Redesigning a minibinder against the formaldehyde-activating enzyme GFA

The target was the glutathione-dependent formaldehyde-activating enzyme GFA from Burkholderiaceae.

Target sequence: MNRDAIHEGHCACGAVRVRVFAEPKDVNLCHCMTCRRIHGAPFGVYAIFERDAVDVSGDTIAWQSSPTGRRHHCPACGSPVYLAFDGVAEIEVPTGIFDEIGLYPPAYEIWCRTAEPWHDDQGRPRYVRSRPQ

Starting minibinder, 84 residues: QLIQEYLDNEILKKHGGVFVNQDTGRTYRLESKEALREAIKNGLVDPQDVIEYVHIPELRAVILSVLEEMEDDPKIREILKRYR

All structures and binding outcomes here were predicted by a computer model, and none was measured in the lab.

Round 1 tried V20Y, and the binder's predicted affinity for the target rose. Val20, on the binder's first strand, had only grazed the target's Thr34, Ser65 and Ser66, whereas tyrosine settled against Ser65, Ser66 and Pro67. The ring probably filled space along this target loop that valine was too short to reach. Nearby, binder Gln22 gained contact with target Cys32 and a backbone hydrogen bond to Met33, and binder Asp23 met target Trp111, although binder Tyr53 lost touch with target Ser130. This variant became the template, the best design so far and the base for further swaps.

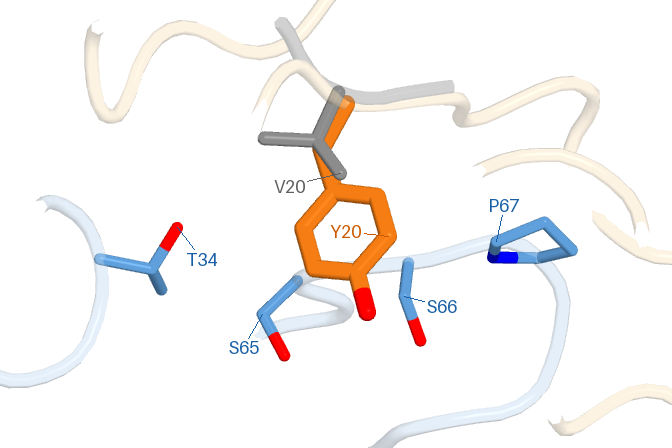
V20Y beside target Thr34, Ser65, Ser66 and Pro67, with the old side chain in gray, the new one in orange and target residues in blue. Only one of the repeated predictions is pictured each time, with dashes for its possible hydrogen bonds; only those that persist from model to model count as bonds in the text.

Carrying E52H/K75E in round 2, the modelled complex appeared far less stable than the template. In a binder loop, Glu52 had hydrogen-bonded to target Ser130, while Lys75 on the binder's fifth helix had no lasting contact. The variant could not be placed reliably on the target. Losing Glu52 seemed the likelier cause, though the swaps were not separated.

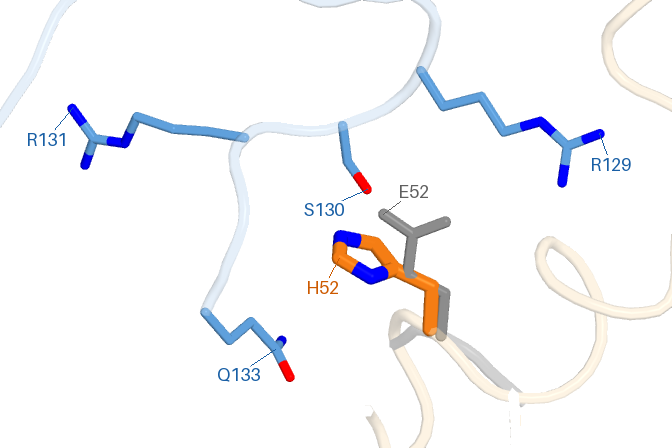
E52H with target Arg129, Ser130, Arg131 and Gln133.

Predicted affinity following N21D/Y53F in round 3 decreased sharply from the template's, and no dependable binding position emerged. Binder Asn21 had merely brushed target Thr34. Binder Tyr53, a loop residue, had rested on target Phe85 and made a backbone hydrogen bond with Thr68. Phenylalanine keeps the ring, so the cost may have come from the missing hydroxyl, the new charge at position 21, or both.

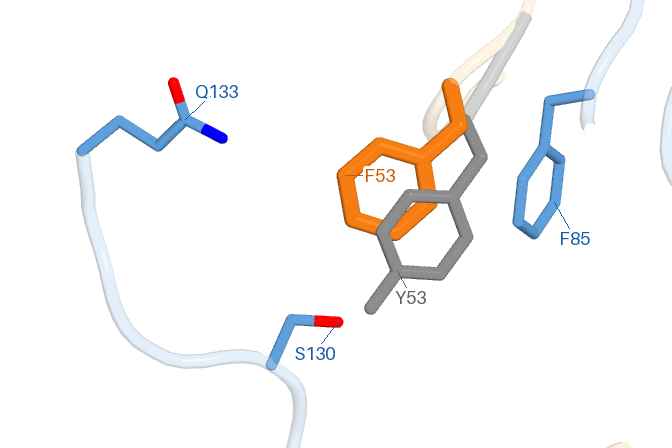
Y53F with target Phe85, Ser130 and Gln133.

As for R26E/V50A in round 4, the binder was predicted to bind better, and both swaps entered the template. On the binder's second strand, Arg26 had lacked a steady partner, while Glu26 came just within reach of target Arg37, where a negative charge plausibly fitted better. Position 50, on the binder's third helix, skimmed target Pro67 before and after. Binder Val54 gained contact with target Thr68, perhaps because alanine allowed a closer approach, but neither swap could be credited alone.

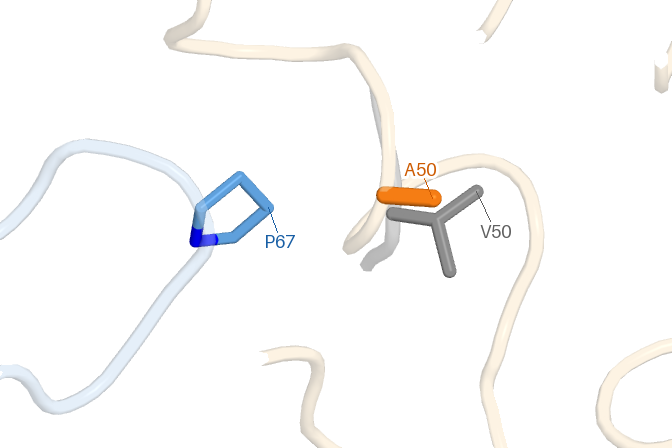
V50A with target Pro67.

In round 5, the binder carrying D49N/E52Q was computed to bind much less favorably than the template. Asp49, on its third helix, had formed a salt bridge with target Arg129, next to the bond between binder Glu52 and target Ser130. The amides kept roughly the same shapes, yet the variant found no convincing fit, suggesting that this patch needed negative charge.

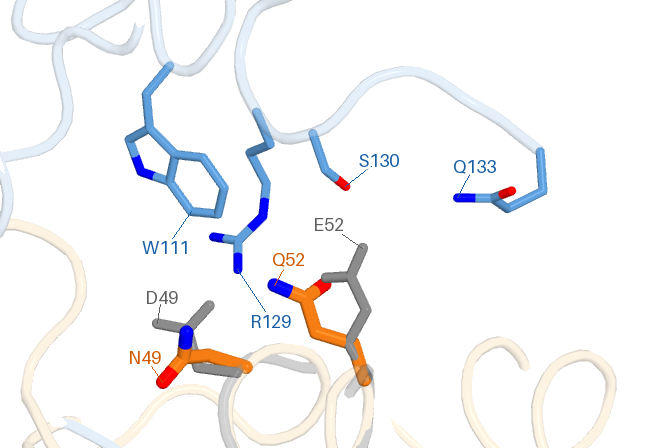
D49N/E52Q laid onto the earlier design's pose, with target Trp111, Arg129, Ser130 and Gln133.

For the A50G/E52K variant of round 6, predicted affinity fell far below the template's, and the binder's placement became uncertain. Lysine reversed the charge of the binder residue that had bonded to target Ser130, which lies between two arginines. Glycine may also have loosened the binder's third helix, where Ala50 had lightly touched target Pro67.

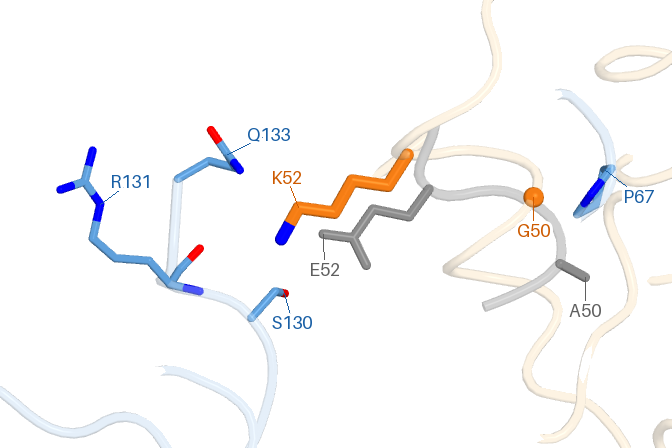
A50G/E52K laid onto the earlier design's pose, with target Pro67, Ser130, Arg131 and Gln133.

With G16T/D46Q in round 7, predicted affinity fell. Both swaps lay in binder loops. Thr16 lay against target Gln64 and hydrogen-bonded to it, where glycine had hardly reached, and binder Arg82 gained a hydrogen bond to the backbone of target Arg131. However, binder Gln46 only leaned on target Arg129 in place of the old salt bridge, and binder Asp23 lost a hydrogen bond to target Trp111. The losses apparently outweighed the gains.

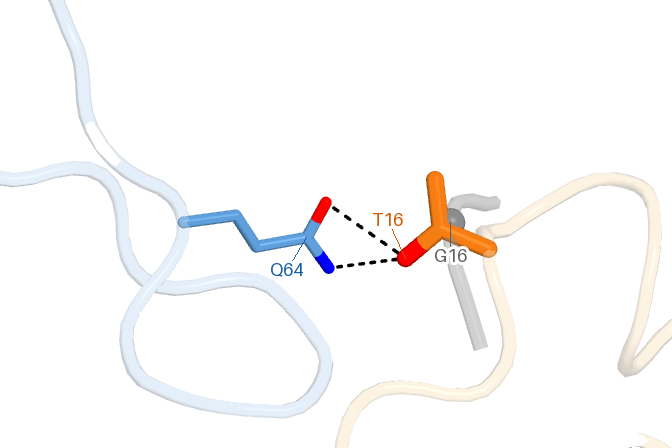
G16T with target Gln64.

Carrying T27Y/Y53V in round 8, the modelled complex looked much less stable than the template and had no trustworthy arrangement. Thr27, on the binder's second strand, had sat against target Trp63, and tyrosine may have been too bulky there. Valine at binder position 53 also removed the ring that had met target Phe85. Either could have done the damage.

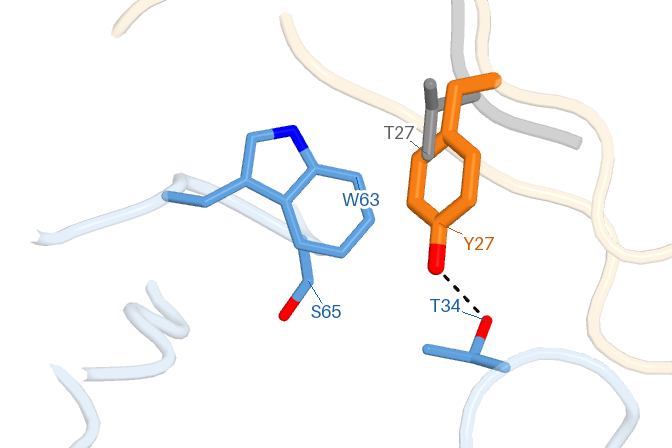
T27Y with target Thr34, Trp63 and Ser65.

Expected affinity following Y20V/H55Q in round 9 decreased steeply. In its binder loop, Gln55 touched target Val88 just as histidine had. Binder Val20, however, retreated to glancing contacts, binder Gln22 let go of target Cys32 and Met33, and binder Asp23 lost its bond to target Trp111. This largely undid round 1, suggesting that Tyr20 also helped seat its neighbors.

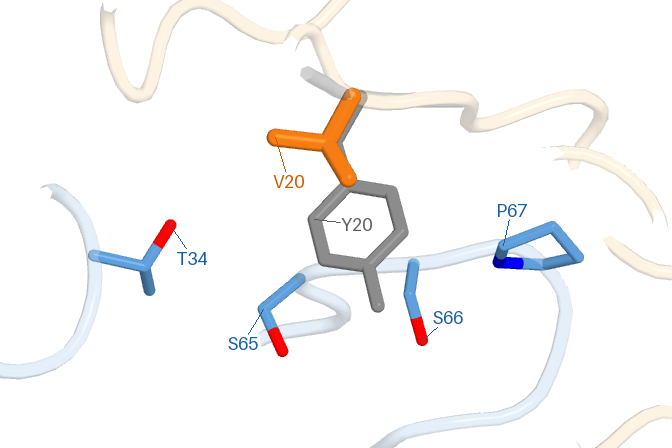
Y20V with target Thr34, Ser65, Ser66 and Pro67.

As for Y53V/I56K in round 10, the binder ended up binding far worse in the prediction, with no clear docking position. These binder loop residues had lain against target Phe85 and Asp86, respectively. A lysine near an aspartate might look attractive, but any attraction apparently could not make up for replacing both an aromatic ring and a hydrophobic side chain.

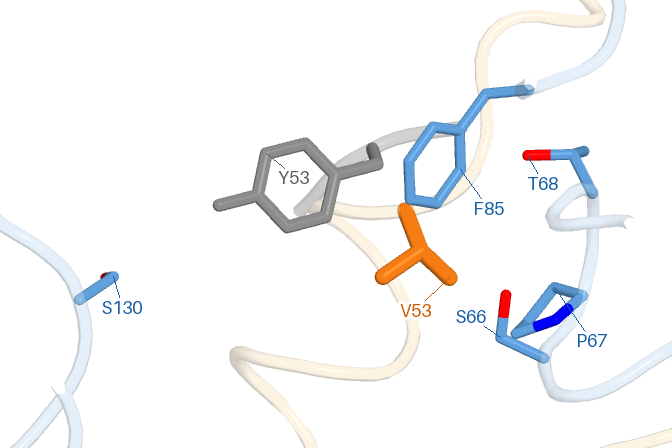
Y53V laid onto the earlier design's pose, with target Ser66, Pro67, Thr68, Phe85 and Ser130.

In round 11, the binder carrying T27L alone was computed to bind much less favorably than the template. Leucine kept the contact with target Trp63 and added Ser65, and binder Gly25 gained a backbone hydrogen bond with target Arg37, while binder Asp23 lost its bond to target Trp111. These contacts did not explain so large a drop. Together with round 8, it hinted that this strand position preferred a small, beta-branched residue.

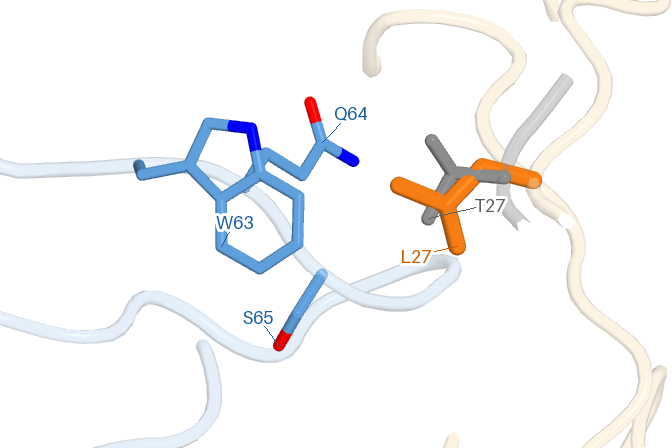
T27L with target Trp63, Gln64 and Ser65.

For the D23N/Y53D variant of round 12, predicted affinity dropped far below the template's, leaving no reliable complex to inspect. Asp23, in a binder loop, had made a salt bridge with target Arg113 as well as its bond to Trp111, and asparagine removed the charge. At binder position 53, aspartate offered a small charged group where a ring had met hydrophobic target Phe85. Both were plausible liabilities.

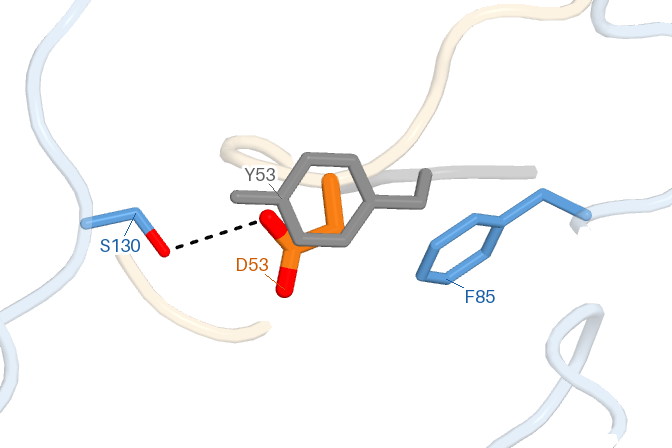
Y53D with target Phe85 and Ser130.

With G25Y/V54P in round 13, predicted affinity fell heavily, and the binder had no well-defined seat. Gly25, on its second strand, had lain close to target Met33, Thr34 and Arg37, possibly leaving no room for a ring. Binder Val54 had covered target Pro67 and Thr68, and proline could have distorted that stretch of binder loop.

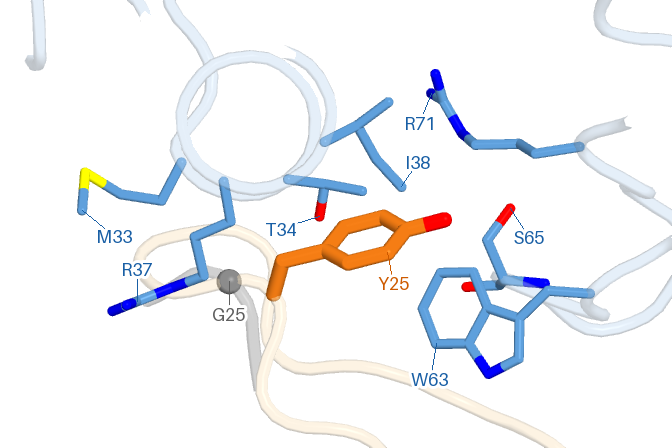
G25Y laid onto the earlier design's pose, with target residues including Met33, Thr34, Arg37 and Trp63.

Carrying Q1N/K75E in round 14, the modelled complex appeared more stable than the template, and both swaps were kept. Neither the binder's first residue nor position 75 made steady contact with the target before or after, so the contacts offered no explanation. The result did strengthen the suspicion that E52H, rather than K75E, had been the problem in round 2.

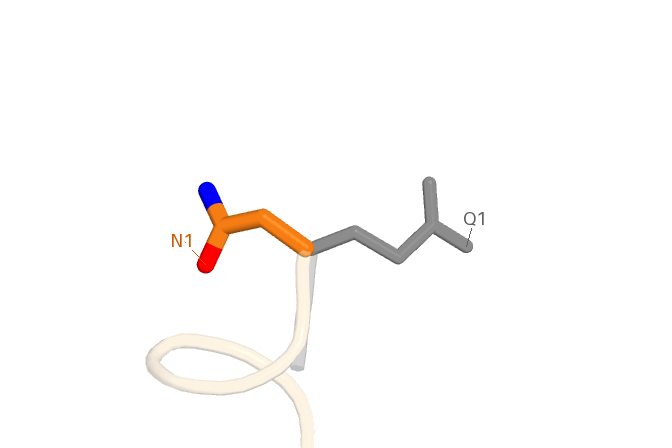
Q1N, with no target residue close enough to be drawn.

Predicted affinity following E52D in round 15 was maintained at about the same level, and the template kept Glu52. The shorter aspartate lost the hydrogen bond to target Ser130 and found no steady replacement. Since every variant that removed this charge had fared far worse, albeit alongside another swap, the charge probably mattered more than the bond.

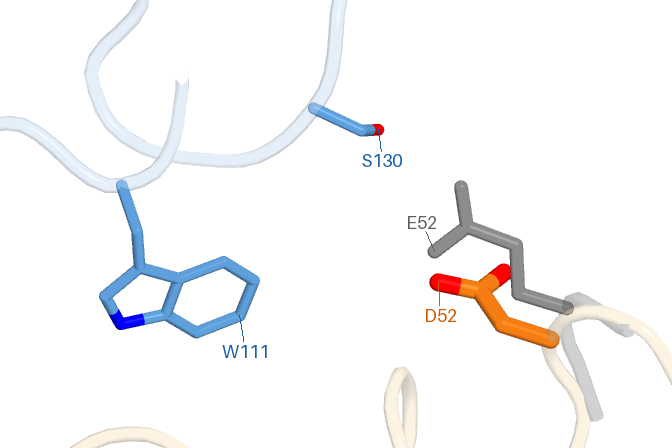
E52D with target Trp111 and Ser130.

As for D23Y/D46Q in round 16, the binder was expected to bind far worse, and its position on the target was unresolved. In the template, binder Asp23 now formed salt bridges with both Arg113 and Arg129 of the target, and binder Asp46 also paired with Arg129. Removing both acids probably left those arginines short of partners, and tyrosine's bulk may have added to the cost.

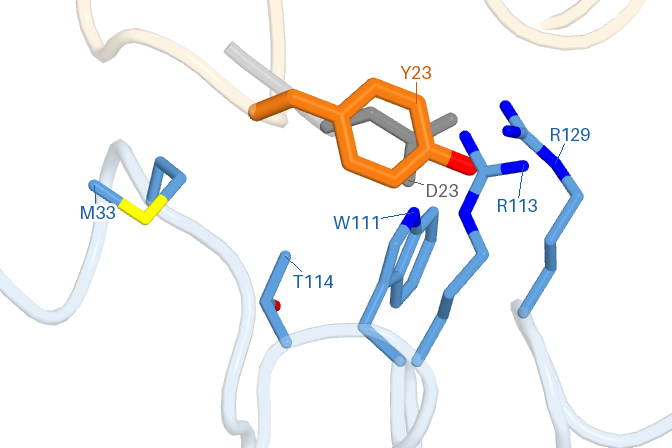
D23Y laid onto the earlier design's pose, with target Met33, Trp111, Arg113, Thr114 and Arg129.

In round 17, the binder carrying V18I/Y20V was computed to bind much less favorably than the template. On its first strand, Ile18 met target Gln64 and Ser66 as valine had. With Val20 back, the binder again lost its snug fit there on target Ser66 and Pro67, and its Gln22 parted from target Cys32 and Met33. Binder Asp23 also lost its salt bridge to target Arg129, though binder Asp49 gained contact with target Trp111. The resemblance to round 9 pointed to the missing tyrosine.

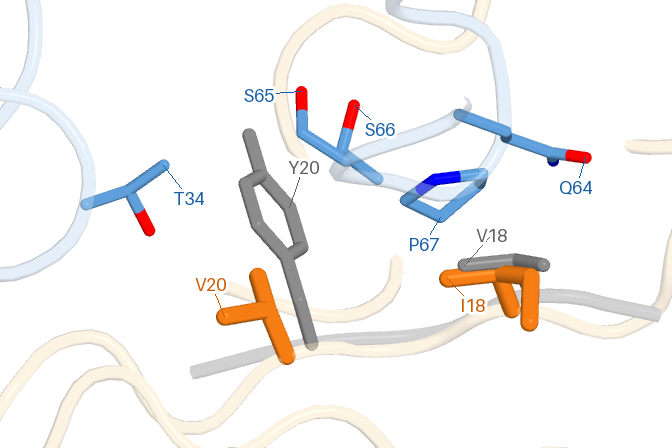
V18I/Y20V with target Thr34, Gln64, Ser65, Ser66 and Pro67.

For the G25M/R82T variant of round 18, predicted affinity fell sharply relative to the template, with no credible binding arrangement. Arg82, on the binder's fifth helix, had only skirted target Ser130, Arg131 and Pro132. As in round 13, a large side chain replacing binder Gly25 may have crowded the target helix bearing Met33, Thr34 and Arg37, although neither round changed that position alone.

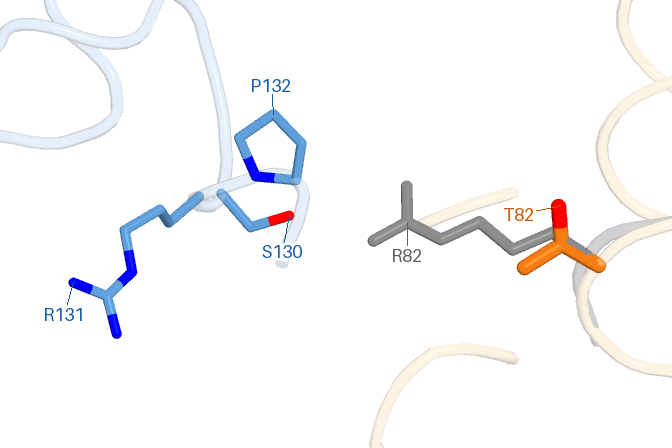
R82T laid onto the earlier design's pose, with target Ser130, Arg131 and Pro132.

The best design overall was the template from round 14, carrying Q1N/V20Y/R26E/V50A/K75E. It was predicted to bind far better than the starting design, with a confidently modelled interface.

Final sequence: NLIQEYLDNEILKKHGGVFYNQDTGETYRLESKEALREAIKNGLVDPQDAIEYVHIPELRAVILSVLEEMEDDPEIREILKRYR

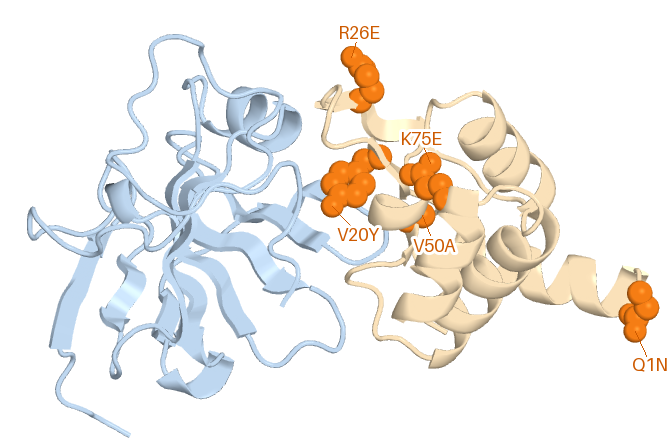
The whole final complex, with the target in pale blue, the binder in pale orange and the side chains that differ from the start as orange spheres.

The predictions favored a binder that closely covered the target's Gln64 to Thr68 stretch, using its own Val18, Phe19, Tyr20 and Val54. Tyrosine at position 20 was the only swap shown to help by itself, and it came with a backbone bond from binder Gln22 to target Met33. They also favored acids at binder positions 23, 46 and 49, facing target Arg113 and Arg129, and either glutamate or aspartate at position 52. Binder Tyr53 against target Phe85 and binder Gly25 beside the target helix looked worth keeping, though both were changed only in paired swaps. R26E/V50A and Q1N/K75E each helped as a pair.

The changes to avoid, on these predictions, were neutralizing or reversing the binder's interface acids, shrinking Tyr20 to valine, replacing Tyr53, and putting larger side chains in place of Gly25 or Thr27.